Designing a minibinder against nicotianamine synthase

The target is nicotianamine synthase from Proteinivorax.

Target sequence: MGLSQFTQWCECKISSIAPARALYSFLYKKAVMEEIELAEVSESDNVLFIGGGAVPYTSIYIAEKCNKITVIDCNKCCVSKAQSLLKKLKVGNIEVKNVDGQDYDFSPYNVIFVPLQAEPKKEILKSIALTADREAKILIRAPKASCKCYTPIENIPAKLEKFKKLKQITFDKTFLCRAKDIKA

Starting binder: QFSLEEALKILKFIFKFLFKEIFKELNSSSSPGSSDDERREYFEPFFFFVSQLFENIFLKYSD

The two are predicted to dock like this:
Amino acid sequence: MGLSQFTQWCECKISSIAPARALYSFLYKKAVMEEIELAEVSESDNVLFIGGGAVPYTSIYIAEKCNKITVIDCNKCCVSKAQSLLKKLKVGNIEVKNVDGQDYDFSPYNVIFVPLQAEPKKEILKSIALTADREAKILIRAPKASCKCYTPIENIPAKLEKFKKLKQITFDKTFLCRAKDIKA
Amino acid sequence: QFSLEEALKILKFIFKFLFKEIFKELNSSSSPGSSDDERREYFEPFFFFVSQLFENIFLKYSD
């Protein structure tokens, strides 16, 4: 089991524990708010988050700022848990789908979040380039050099426009590009 | 909003909980006498996961 898959397993396991969910969400809130600002997310935007897993807490913050957010994840168990949680919380503008980001239609979305654990990045970005609106905004988290388990930013096949520096342990920047800037 | 003390108590609970879940996975293996290599496959990434949460807590409260 790779580190990315093990992290998803851990997140899925703790998703049933309310204090753990709240702490996890608290730790990532500032980074997500900076990313919302970077992409200038508005109430009219349809947002996609790739690999949100069983704990879609940062998606709740995004949902407060946009029209609708869709979370996709290839892990059926994680999706099932996230759907159950969102039903209990009665959040109306979040949808969770069990799909593979390598073979998905991204045309409905104005803003797409690509977190560290969304792999393989090359194939996911190719899928975005093939289907997304050319002006769709793509947010790509860049790992710190010390986090060698994720695709480094220099290997991302896209012309990157700008970034924000973020204080997170596994990543320190999030980059913005447009779907038209992906080199696929 | 979390105080540092509250955050560390929750992290301690997460650590204990995940530690038990890993032993459930190891004990549900049909292989008798699970190897040290199998234990390393679970516990090395587990300690990395918990360590990064721990460091993220201290980063949050260091300023």
């Amino acid at each position: 089991m790779g580190l990315s898959q093990f992290t998803q397993w851990c997140e899925c396991k703790i998703s049933s524990i309310a204090p753990a969910r709240a702490l996890y969400s608290f730790l990532y809130k500032k980074a997500v708010m900076e990313e919302i600002e970077l992409a200038e997310v508005s109430e009219s935007d349809n947002v996609l988050f790739i690999g949100g897993g069983a704990v879609p807490y940062t998606s709740i913050y995004i949902a407060e700022k946009c029209n609708k957010i869709t979370v996709i994840d290839c892990n059926k168990c994680c999706v099932s848990k996230a759907q159950s949680l969102l039903k209990k919380l009665k959040v109306g503008n979040i949808e969770v789908k069990n799909v593979d980001g390598q073979d998905y239609d991204f045309s409905p979305y104005n803003v797409i979040f690509v977190p560290l654990q969304a792999e393989p990045k090359k194939e996911i970005l190719k899928s975005i380039a093939l289907t997304a609106d050319r002006e769709a905004k793509i947010l790509i988290r860049a790992p710190k050099a010390s986090c060698k388990c994720y695709t480094p930013i220099e290997n991302i096949p896209a012309k990157l426009e700008k970034f924000k520096k973020l204080k997170q342990i596994t990543f320190d920047k999030t980059f913005l590009c447009r779907a038209k800037d992906i080199k696929a | 909003q979390f105080s540092l003390e509250e955050a560390l108590k929750i992290l301690k609970f997460i650590f204990k909980f995940l530690f038990k879940e890993i032993f459930k996975e190891l004990n549900s293996s049909s292989s008798p006498g699970s190897s040290d290599d199998e234990r390393r496959e679970y516990f090395e990434p587990f300690f990395f996961f918990v360590s990064q949460l721990f460091e993220n807590i201290f980063l949050k409260y260091s300023d």

All structures and outcomes here are computed predictions, with no experiment behind them.

Q: How would binding shift if the binder took on E55Q/N56Q?

A: It would probably strengthen, making this the current lead. Both mutations lie in the binder's second helix. Q55 still rests against target I169. Q56 retains asparagine's hydrogen bond to target Q168, adds one to the I169 backbone and reaches L27 and Y28. Glutamine's extra length may explain the gain, though neither mutation is tested alone.

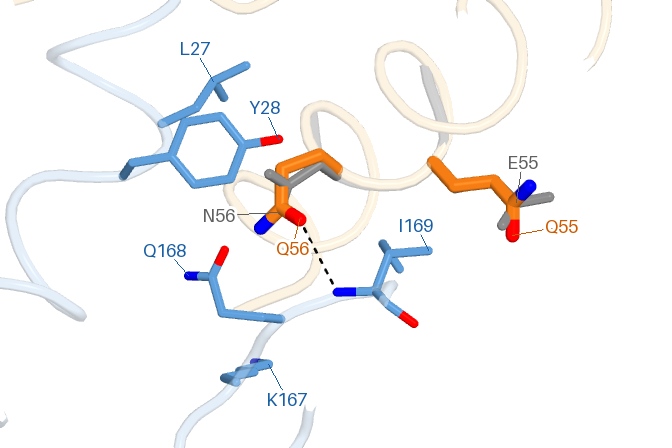
N56Q and E55Q near target L27, Y28, Q168 and I169, with old side chains gray, new ones orange and target residues blue. Throughout, dashed lines are the polar contacts of just the one model drawn; a bond that most other predictions lack is treated as absent in the text.

Q: Is F13M/Q52V a help, a hindrance or neither?

A: A predicted help, and the pair joins the current lead. In the first helix, flexible M13 keeps phenylalanine's contact with target I17 and adds P19. In the second, V52 meets target I169 as well as T170. Both plausibly extend the nonpolar fit.

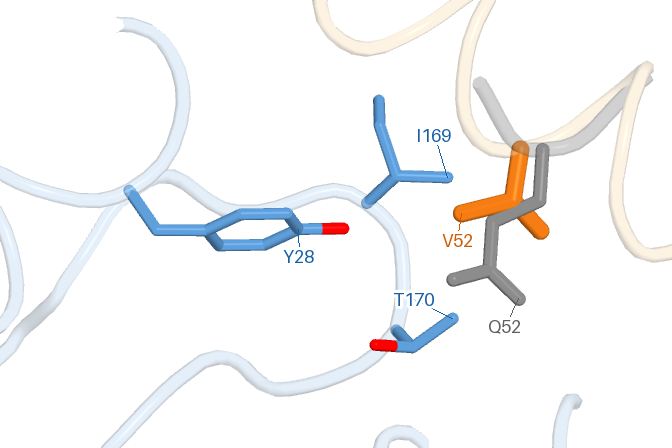
Q52V beside target Y28, I169 and T170.

Q: How is binding affected by L18F/F49Y?

A: Very negatively, by prediction, so the pair is dropped. In the current lead, binder L18 lies against target C10 and I14, and binder F49 against T7, C10 and E11. The variant cannot be placed reliably. A bulkier residue at 18 or an added hydroxyl at 49 might disturb this shared patch.

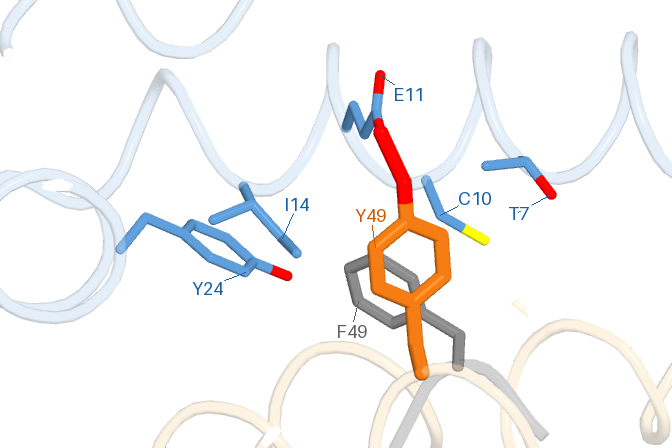
F49Y near target T7, C10 and E11.

Q: Does A7L/L18Y represent an improvement?

A: No, a large predicted regression, and the current lead stays. Binder A7 only grazes target L23, while L18 sits against the target's C10 and I14. Both first-helix mutations add bulk, so crowding is possible, but no dependable binding arrangement emerges to show it.

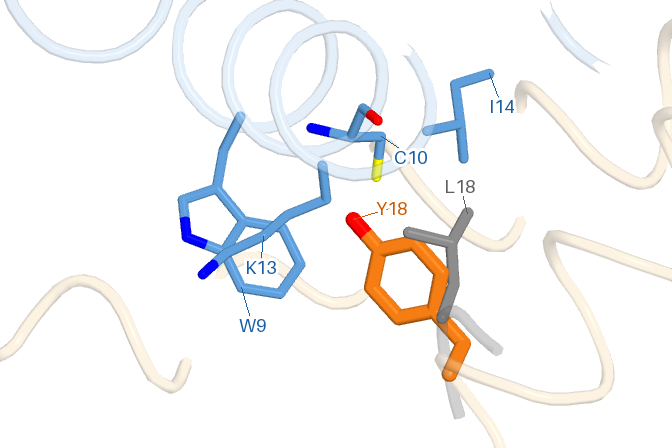
L18Y, overlaid on the earlier design's pose, near target C10 and I14.

Q: What would I10K/L11Q do to binding?

A: It would likely weaken sharply, and neither is kept. Binder I10 nestles against target P19 and L23, and neighboring L11 brushes L23. The variant's position is uncertain, but a charge and an amide would seem poor partners for that greasy surface.

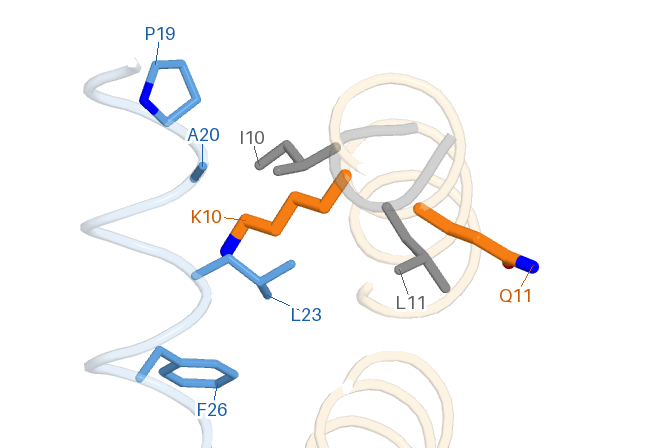
I10K and L11Q, overlaid on the earlier design's pose, near target P19 and L23.

Q: What is the verdict on I10F/F46W?

A: A major hindrance in the model, so the current lead stands. Larger rings replace binder I10, by target P19 and L23, and binder F46, against target F6. No convincing complex results. Both residues remain hydrophobic, which suggests shape matters too.

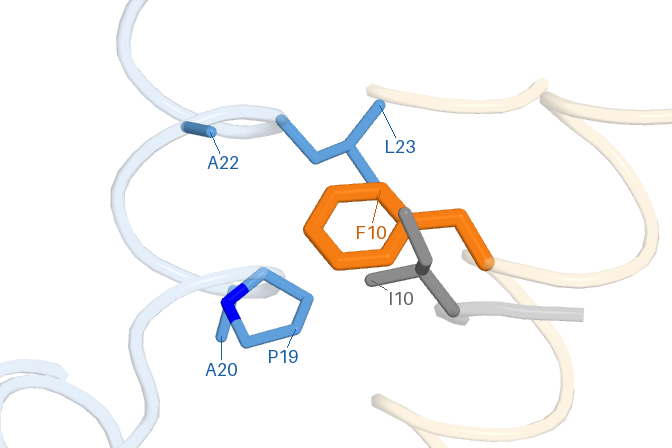
I10F, overlaid on the earlier design's pose, near target P19 and L23.

Q: How does binding respond to F46M/F49V?

A: It is expected to fall steeply, and the pair is discarded. These second-helix phenylalanines cover target F6, T7, C10 and E11. Without them the binder finds no reliable placement, perhaps because methionine and the short valine cannot reproduce their broad, flat surfaces.

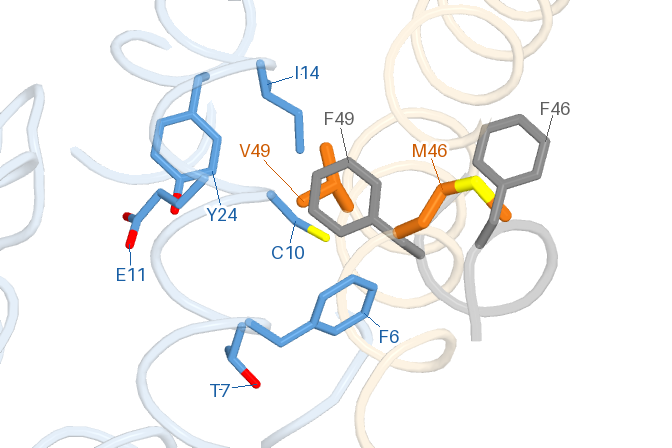
F49V and F46M near target F6, T7, C10 and E11.

Q: Is L18I/E21P an improvement?

A: No, it is predicted to be far worse and is set aside. Binder E21 leans on target W9 and forms a salt bridge with K13. Proline removes the charge and tends to break helices, while isoleucine reshapes the residue facing target C10 and I14. Either could explain why the docking becomes uncertain.

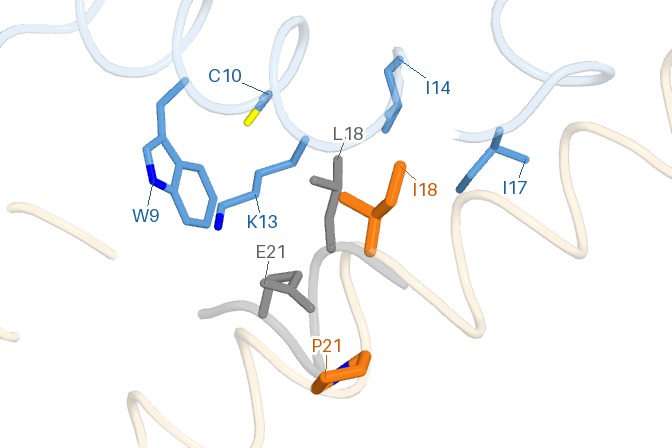
L18I and E21P, overlaid on the earlier design's pose, near target W9, C10, K13 and I14.

Q: How would binding shift with E21V/F49W?

A: It would probably weaken greatly, leaving the current lead in place. Valine cannot pair with target K13 as glutamate does, and tryptophan needs more room beside target T7 and C10. With no trustworthy model of the complex, their effects cannot be separated.

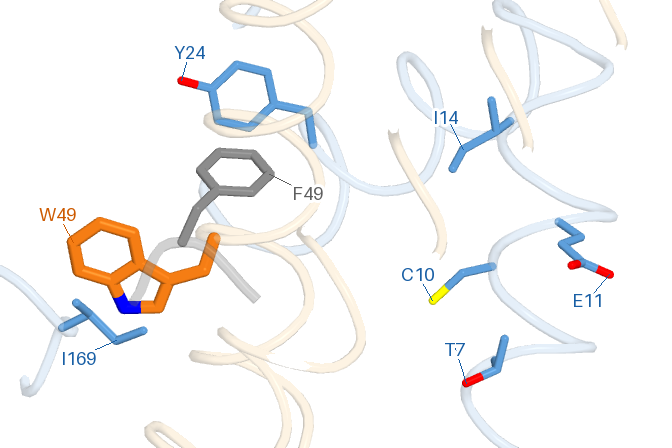
F49W near target T7, C10 and E11.

Q: Does E25A/V52F help, hinder or do neither?

A: It hinders badly in the prediction and is not adopted. Binder A25 loses the contact glutamate made with target W9. F52 still touches target I169 and T170, but binder Q56 loses Y28. The ring may crowd its neighbor, though these modest changes do not fully explain so large a drop.

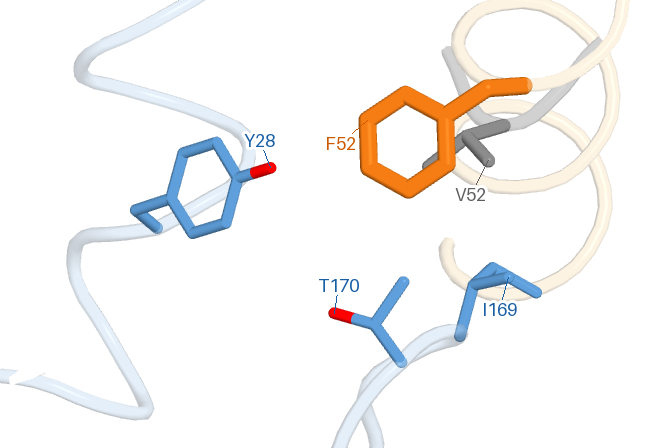
V52F beside target Y28, I169 and T170.

Q: How is binding affected by L53M/Y61H?

A: Hardly at all, by prediction, so the current lead remains. In the second helix, M53 keeps target Y24 and adds L23, while H61 meets target F26 as tyrosine did. Binder Q56 also settles against target Q168. Both swaps seem to preserve the fit, and the extra contacts bring no clear benefit.

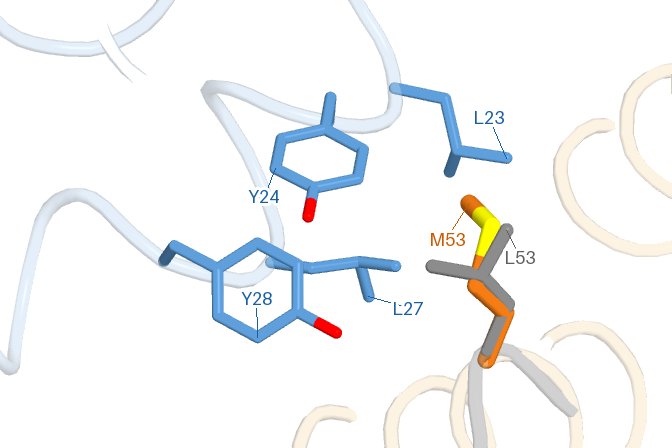
L53M near target L23 and Y24.

Q: Does P45N/F48Y improve binding?

A: Yes, a predicted improvement, and it becomes the current lead. N45 keeps target F6 and gains L3, Y48 stays against L3, and binder Y61 loses its hold on target F26. Removing proline may let the second helix sit better, and tyrosine preserves the aromatic contact, but credit belongs to the pair.

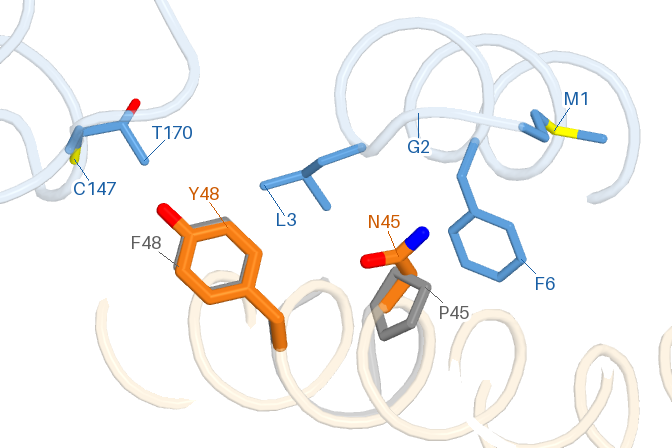
P45N and F48Y near target M1, L3 and F6.

Q: What would happen to binding with F2L/L18Q?

A: It would likely weaken severely, so neither is retained. Binder F2, in the opening loop, spans target A22, L23 and F26. Leucine offers less surface there, and glutamine puts a polar group by target C10 and I14. The variant has no dependable placement. Every replacement of L18 has fared poorly, hinting at a precise fit, though each came with another mutation.

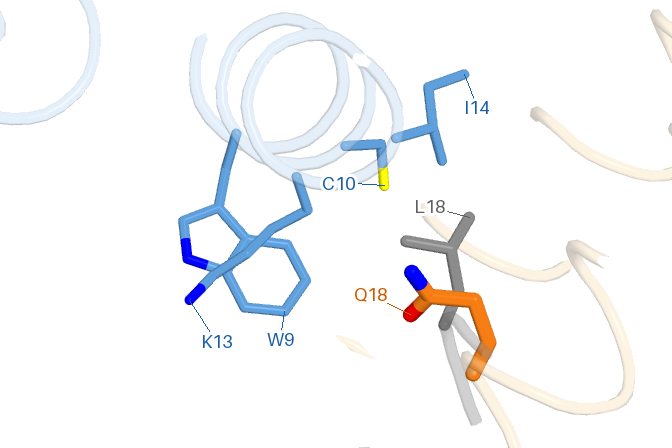
L18Q, overlaid on the earlier design's pose, near target C10 and I14.

Q: Is F47D/D63N a help or a hindrance?

A: Neither, really, in the model, and the current lead is unchanged. Binder 47, in the second helix, and 63, at the tail, make no lasting target contact before or after, which probably explains the tolerance. Elsewhere, without evident benefit, binder I14 meets target I14, binder Y61 regains F26, and binder N45 hydrogen-bonds to the target's M1 backbone.

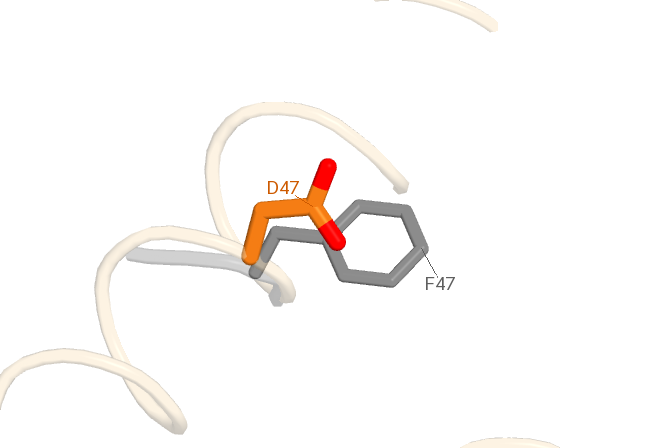
F47D, with no target residue close enough to draw.

Q: How does I14Y/V52L affect binding?

A: Very negatively, the prediction says, and both are left behind. Binder I14 faces the tiny target A20, and V52 sits by target I169 and T170. The variant cannot be positioned with confidence. Tyrosine may be too bulky at 14, and leucine, like phenylalanine, may suit 52 less well than compact valine.

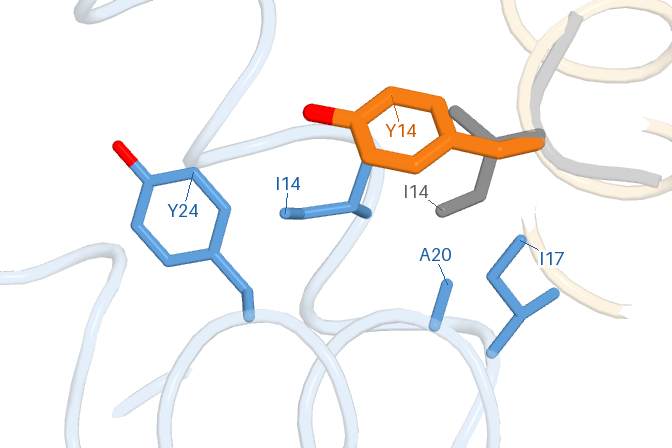
I14Y near target I14, I17, A20 and Y24.

Q: Is E44D/K60T an improvement?

A: No, predicted binding is about the same, so the current lead holds. Binder 44 has no persistent target contact either way. The shorter T60 keeps target L27 but loses F26. Binder Q56 loses Y28 and its hydrogen bond to target Q168, though it lies against that residue, while binder D63 gains a salt bridge with target K167. These changes may cancel out.

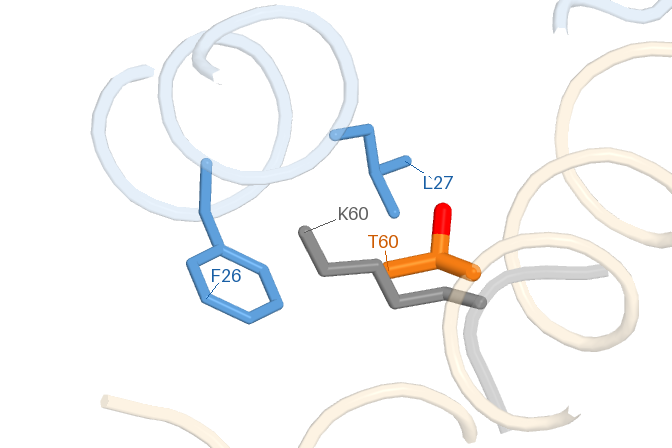
K60T beside target F26 and L27.

Q: How would binding shift with Q1G/Y61H?

A: It would probably stay much the same, and the pair is not carried forward. Glycine nearly gives up glutamine's contact with target F26, while H61 touches that ring more firmly than tyrosine did. Binder I14 also meets target I14. These positions near the binder's ends appear forgiving.

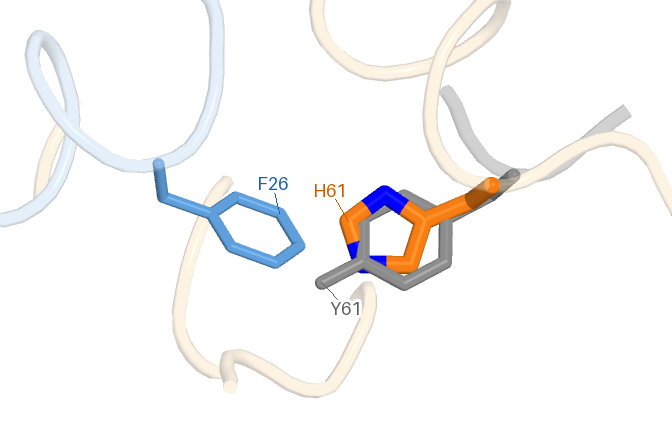
Y61H beside target F26.

The best design carries F13M/P45N/F48Y/Q52V/E55Q/N56Q. It is predicted to bind far better than the starting binder, with a confidently modelled interface.

Final sequence: QFSLEEALKILKMIFKFLFKEIFKELNSSSSPGSSDDERREYFENFFYFVSVLFQQIFLKYSD

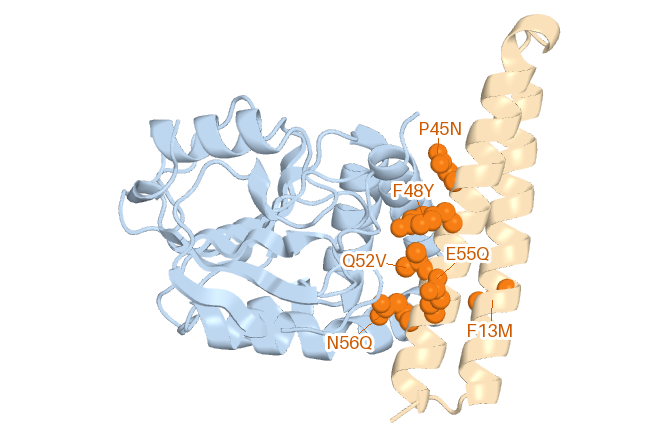
The final complex, with the target pale blue, the binder pale orange and side chains that differ from the start as orange spheres.

Q: What does this target want from a binder?

A: The predictions favor closely fitted nonpolar side chains along its helices, though paired mutations make each position's role an inference. Binder F2 and I10 cover target L23 and its neighbors, M13 meets I17 and P19, and I14 faces A20. Binder F17, L18, I22, F46 and F49 cover the target stretch from F6 to I17, with E21 supplying a negative charge for target K13.

Along the second helix, the predictions favor asparagine with tyrosine at 45 and 48 by target L3, compact valine at 52, and glutamines at 55 and 56, the latter able to hydrogen-bond to target Q168 and the I169 backbone. Binder positions 1, 44, 47, 53, 60, 61 and 63 tolerate the swaps tried.

The modelled results argue against extra bulk at binder 10, 14 and 52, polar residues at 10 and 11, losing the glutamates at 21 and 25, and replacing L18, F46 or F49, even with close chemical relatives.